# Nanobody mutations against a bacterial isomerase

The target is (4S)-4-hydroxy-5-phosphonooxypentane-2,3-dione isomerase from Alphaproteobacteria.

Target sequence: MLIQMVNIKVKEGHAAEFLEAFRINYEGTRSEPGNLRFDVLRDPQDENTFLIYEVFRSAEALEDHRRTEHYKECVRIIDPILAGPRTKVYYNAEMADFL

Starting nanobody, numbered sequentially: EVQLLESGGGLVQPGGSLRLSCAASGFTFSRYLMSWVRQAPGKGPEWVSGIVGEEGLKYYADSVQGRFTISRDNSKNTLYLQMNSLRAEDTAVYYCARHKHNGVIDGYGPGPIDSRGQGTLVTVSS

Predicted structure:
Amino acid sequence: MLIQMVNIKVKEGHAAEFLEAFRINYEGTRSEPGNLRFDVLRDPQDENTFLIYEVFRSAEALEDHRRTEHYKECVRIIDPILAGPRTKVYYNAEMADFL
Amino acid sequence: EVQLLESGGGLVQPGGSLRLSCAASGFTFSRYLMSWVRQAPGKGPEWVSGIVGEEGLKYYADSVQGRFTISRDNSKNTLYLQMNSLRAEDTAVYYCARHKHNGVIDGYGPGPIDSRGQGTLVTVSS
């Protein structure tokens, strides 16, 4: 079980473009057998700051996700609109609905 | 006390391979993000590769992507670096490092190192 919290900040004026790219990635990711959760969340006080709550069955499942066309296309679109590098923080599941 | 002991360095020709090992003790090894960091003569430290906790998600610097493979054996408290297709610019002292936090910054690697070993010298000579 791999849990990844991805923090993303986009350049001002680019949040709609970010969300459209992530709609495609979200729908593709929901089809992956190794994905258990993929939530796109926005800071209520900063419209350009997002948290992606991701759960995969294993590190291998996350690596498979990174090889998909929907992941690669999303990264290609969002890279030029990032306000800084994405940061990722990892957690273990102690109690969670996606056992 | 935290101890990290690197081994496996040596002299190798360009295109050759080496496998580095790091024996870890004094902490719960499987809970920590671990890295290899290298320092070439007269240069500052360069992060090479990292591996996250029990699930073993792997990260690489662009300079080594596709040539180096990081791994860990949590039952033996050991970190590894398999280095293939070695080049002269890979010459450095290689350090095993433990990170304070389980976080990665894309393009930059993990956050602060809280412990590292004495290092093992890798020399790639023509």

All structures and outcomes here are computed rather than measured, with each effect drawn from a comparison of predicted interfaces.

## Step 1: E55A

Problem: What happens when E55A shortens a glutamate in the binder's CDR2 loop?

Solution: The modelled interaction gets stronger, and this becomes the working design. E55 touches target M1 and L2 and hydrogen-bonds to the M1 backbone. Alanine keeps only the L2 contact, while binder L57 now reaches L2 too. A small nonpolar group may suit that leucine better than a charged one.

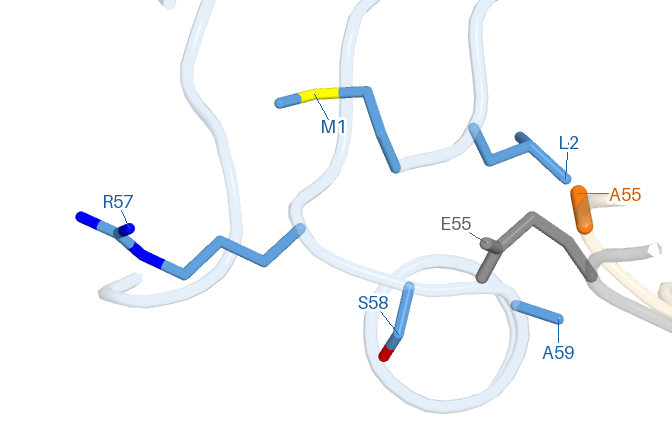
E55A near target M1, L2 and A59, with the old side chain gray, the new one orange and target residues blue. In every panel, a dashed line is a polar contact in that particular model; the text counts only contacts that most of the models share.

## Step 2: Y59R

Problem: How does a positive charge fare when Y59R places it in CDR2?

Solution: It ranks worse. The tyrosine lies against target Y90 and hydrogen-bonds to both Y90 and R66. Arginine instead forms a salt bridge with target E63, but sits against the similarly charged R66. Repulsion and the lost tyrosine contacts probably outweigh the new bridge.

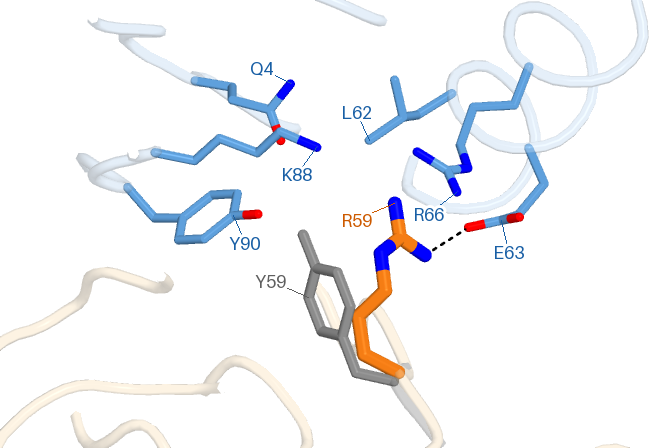
Y59R with target E63, R66 and Y90.

## Step 3: V104T

Problem: V104T swaps a methyl for a hydroxyl in CDR3. Does that matter?

Solution: The mutation is expected to hurt. The backbone hydrogen bond with target K88 survives, and binder N102 gains a bond to the backbone of target Y90. These contacts do not explain the decline, though partly burying a hydroxyl could be costly.

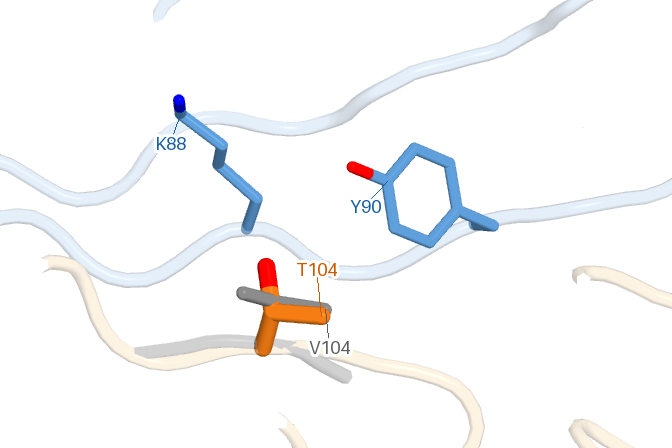
V104T beside target K88 and Y90.

## Step 4: I105E

Problem: What follows when I105E puts an acid in CDR3?

Solution: The design ranks far worse. Isoleucine rests against target P85 and T87, whereas the glutamate variant cannot be placed reliably. A charge plausibly suits this largely nonpolar contact poorly.

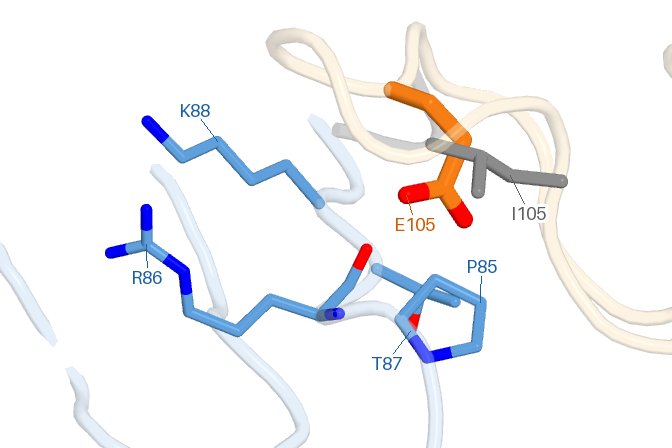
I105E with target P85, R86, T87 and K88.

## Step 5: I105W

Problem: What about a large aromatic group there, as in I105W?

Solution: The calculation disfavors it. Tryptophan keeps target T87 but loses P85, and binder D106 no longer nestles against target R86. Hydrophobicity alone seems insufficient, so isoleucine's shape probably matters too.

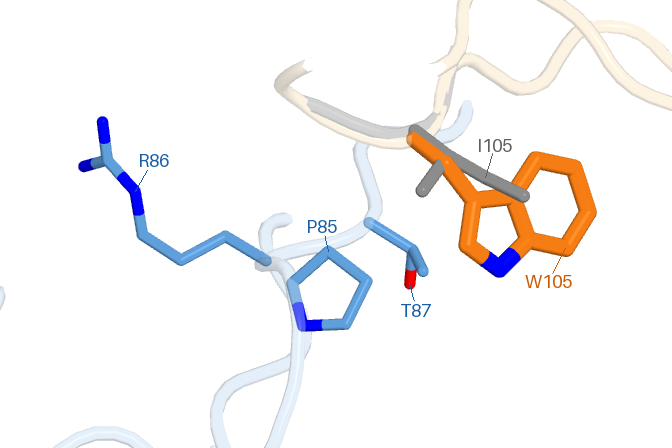
I105W near target P85, R86 and T87.

## Step 6: V52W

Problem: How does CDR2 respond to the added bulk of V52W?

Solution: The modelled interaction gets much weaker. Valine sits against target Y90, and with tryptophan the prediction finds no trustworthy arrangement. The space beside Y90 may be too tight for an indole ring.

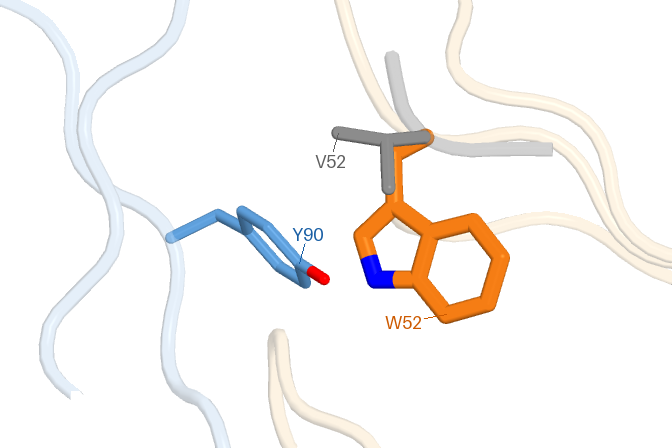
V52W beside target Y90.

## Step 7: D106Q

Problem: D106Q replaces a CDR3 acid with a neutral amide. What is the effect?

Solution: It is inferior by the score. Aspartate forms salt bridges with target R86 and K88. Glutamine retains the backbone hydrogen bond and packing with R86, and it hydrogen-bonds to K88, which binder V104 now also touches. These neutral contacts apparently cannot replace the charge pairing.

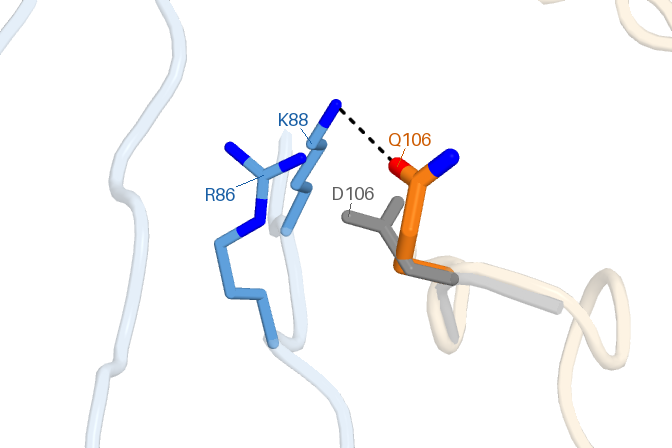
D106Q with target R86 and K88.

## Step 8: V52F

Problem: Phenylalanine is smaller than tryptophan. Where does V52F rank?

Solution: It ranks far worse than the working design. Valine's fit against target Y90 again gives way to a complex too uncertain to interpret. Even a single aromatic ring appears to crowd this position.

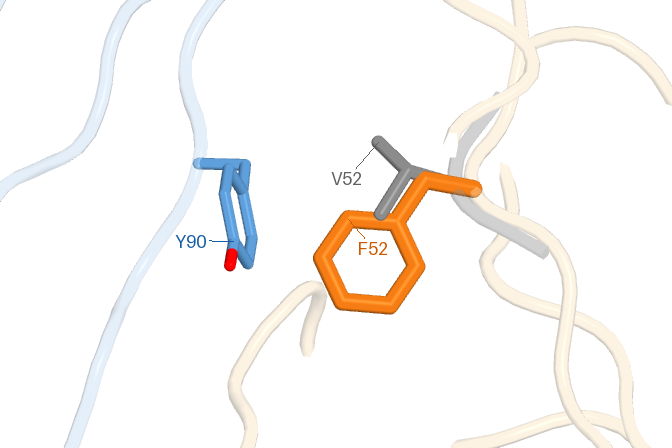
V52F next to target Y90.

## Step 9: Y108N

Problem: What comes of Y108N, which trades a CDR3 ring for a short amide?

Solution: The modelled interaction weakens. Tyrosine leans on target P85, while asparagine makes no lasting contact with the target. Binder D106 also loses its packing against target R86. Aromatic rings often pair well with proline, and asparagine probably lacks the reach and surface to substitute.

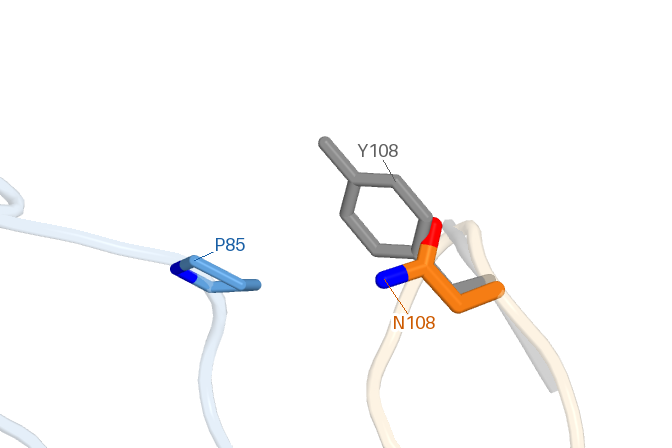
Y108N with target P85.

## Step 10: V104Q

Problem: How does a longer, polar side chain behave in CDR3 with V104Q?

Solution: It is strongly disfavored by the calculation. With valine, the backbone hydrogen-bonds to target K88; with glutamine, no dependable placement emerges. Together with the threonine result, this suggests a preference for a compact nonpolar residue.

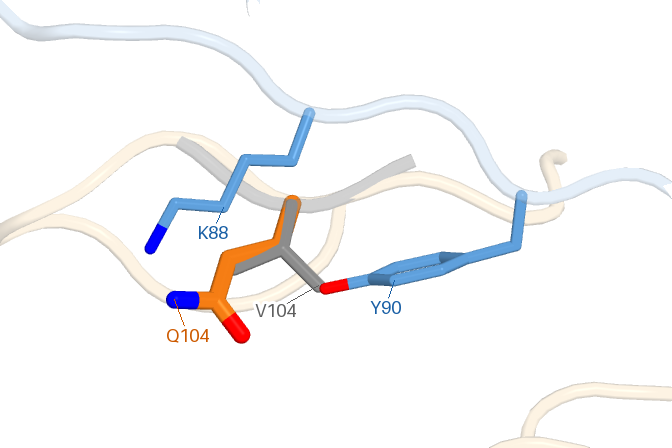
V104Q near target K88 and Y90.

## Step 11: Y108W

Problem: Y108W keeps this CDR3 position aromatic but enlarges it. Which way does the ranking go?

Solution: The variant ranks worse. Tryptophan only grazes target P85, where tyrosine makes steady contact. The fit of the particular ring seems to count for more than its area.

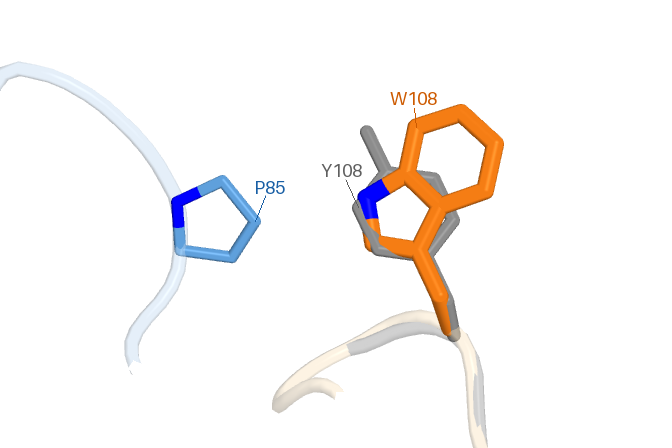
Y108W beside target P85.

## Step 12: L57A

Problem: What does trimming a CDR2 leucine through L57A do?

Solution: This is expected to hurt. Leucine spans target L2, A59, L62 and Y90, but alanine reaches only Y90. Binder N102 gains a hydrogen bond to that tyrosine's backbone, apparently too little to offset uncovering the hydrophobic patch.

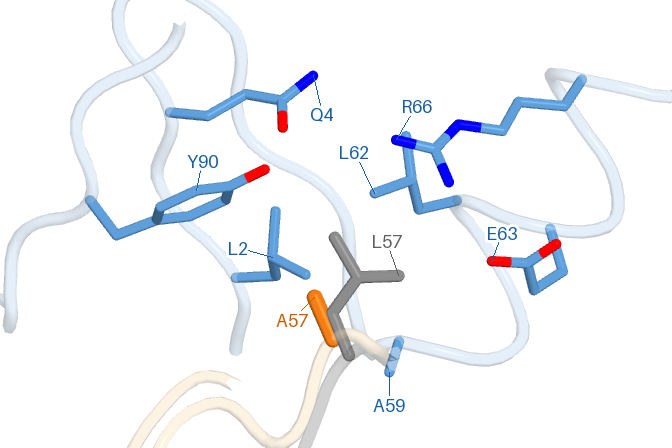
L57A among target L2, A59, L62 and Y90.

## Step 13: N102F

Problem: N102F brings an aromatic ring into CDR3. How does the design fare?

Solution: By the score, it is far inferior. N102 shares a backbone hydrogen bond with target Y90, and the phenylalanine variant yields no reliable geometry to compare. The ring may disturb the loop shape that supports this pairing.

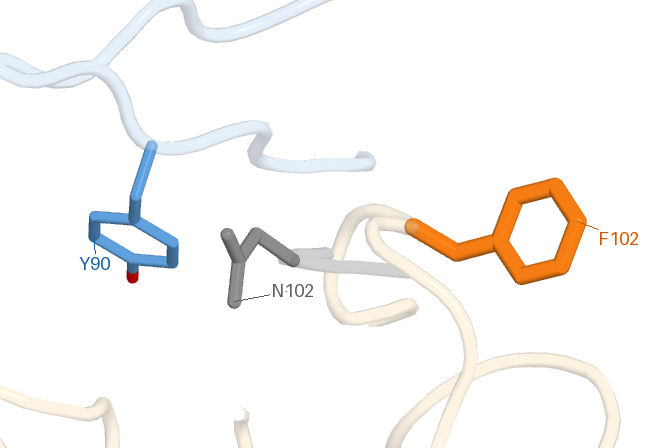
N102F near target Y90.

## Step 14: V52I

Problem: What difference does the extra carbon of V52I make in CDR2?

Solution: The ranking is essentially unchanged, so the working design keeps valine. Isoleucine still meets target Y90, although packing is lost between binder Y59 and target Y90, and between binder D106 and target R86. The position seems to tolerate modest aliphatic growth, unlike the aromatic replacements.

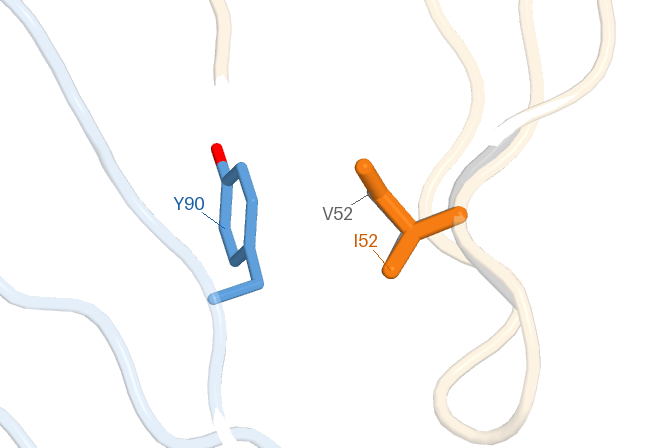
V52I with target Y90.

## Step 15: Y108D

Problem: What if Y108D places a negative charge at this CDR3 site?

Solution: The calculation disfavors the mutation. Tyrosine's contact with target P85 disappears, and aspartate finds no consistent partner on the target. Every replacement tried here loosens or loses the proline contact, making that the likely shared cause.

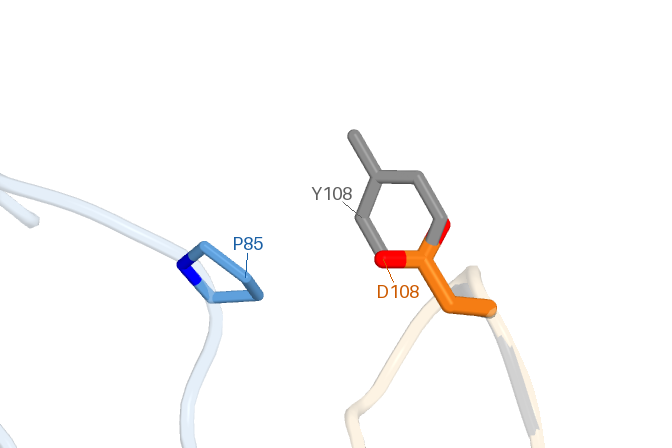
Y108D near target P85.

## Step 16: A55W

Problem: How does A55W compare with the CDR2 alanine carried forward from step 1?

Solution: It ranks worse. Beyond alanine's contact with target L2, tryptophan reaches target Y90, Y91 and N92 and hydrogen-bonds to the M1 backbone. Binder N102 gains a bond to the Y90 backbone, but binder Y59 stops resting against Y90. As with glutamate, the larger residue touches more yet does less well, perhaps because it unsettles its neighbours.

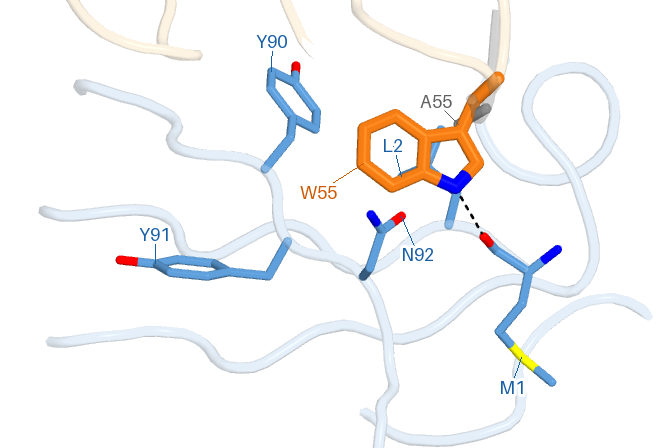
A55W with target M1, L2, Y90, Y91 and N92.

## Step 17: G103S

Problem: G103S gives a CDR3 glycine a side chain. What results?

Solution: The mutation is expected to help and joins the working design. Glycine hardly brushes target K88 and V89, whereas serine settles against V89, although binder D106 loses its packing with target R86. The side chain may fill a gap, and it could also make the loop less flexible.

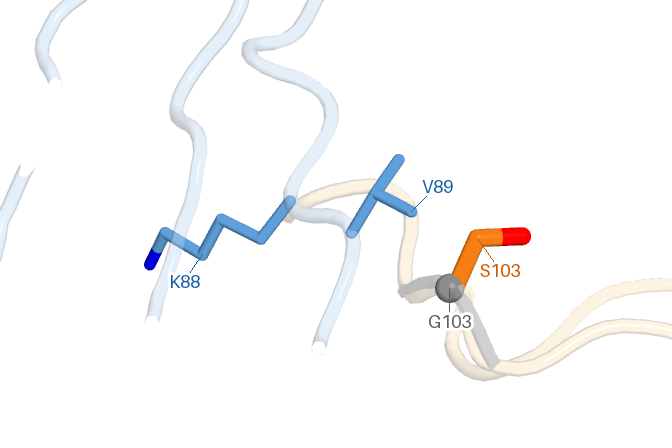
G103S beside target K88 and V89.

## Step 18: S103I

Problem: What happens when S103I makes that side chain larger and nonpolar?

Solution: It is superior by the score and is carried forward. Isoleucine keeps the contact with target V89, and binder V104 now touches target Y90. A branched hydrocarbon probably matches the target's valine better than a hydroxyl or no side chain does.

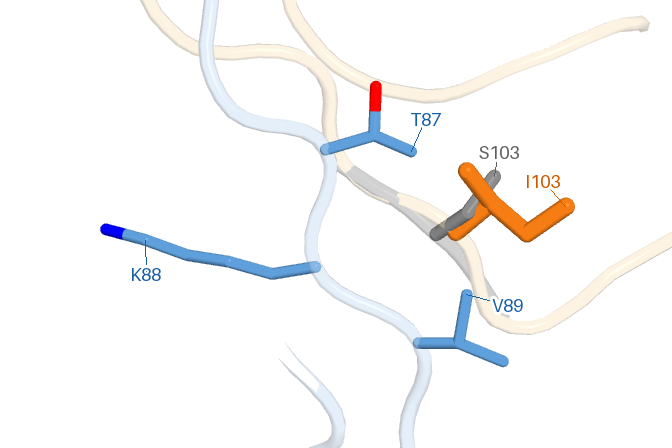
S103I with target T87, K88 and V89.

## The resulting design

The best design overall is E55A+G103I. It ranks far better than the start, and its interface is predicted with moderate confidence.

Final sequence: EVQLLESGGGLVQPGGSLRLSCAASGFTFSRYLMSWVRQAPGKGPEWVSGIVGEAGLKYYADSVQGRFTISRDNSKNTLYLQMNSLRAEDTAVYYCARHKHNIVIDGYGPGPIDSRGQGTLVTVSS

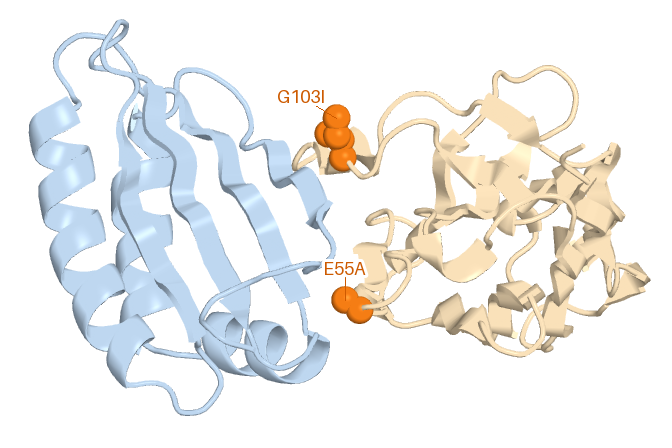
The whole final complex, with the target pale blue, the binder pale orange and the side chains of E55A+G103I as orange spheres.

## What this target wants from a binder

The predictions favor a CDR3 that runs along the target's strand, with binder N102, V104 and D106 pairing through their backbones with target Y90, K88 and R86, respectively. Among the side chains tried, they prefer asparagine at binder position 102, isoleucine at 103 against target V89, and valine at 104. Aspartate at 106 complements the positive charges of target R86 and K88, while binder I105 and Y108 cover target P85.

In CDR2, the calculation favors valine or isoleucine at 52 and tyrosine at 59, both against target Y90. It prefers a small alanine at 55 beside target L2, and leucine at 57 across target L2, A59, L62 and Y90.

On the binder, the predictions argue against aromatic bulk at 52 or 102, polar residues at 104, glutamate or tryptophan at 55 or 105, and a positive charge at 59 beside target R66. Shortening L57, neutralizing D106 or replacing Y108 is also expected to weaken binding.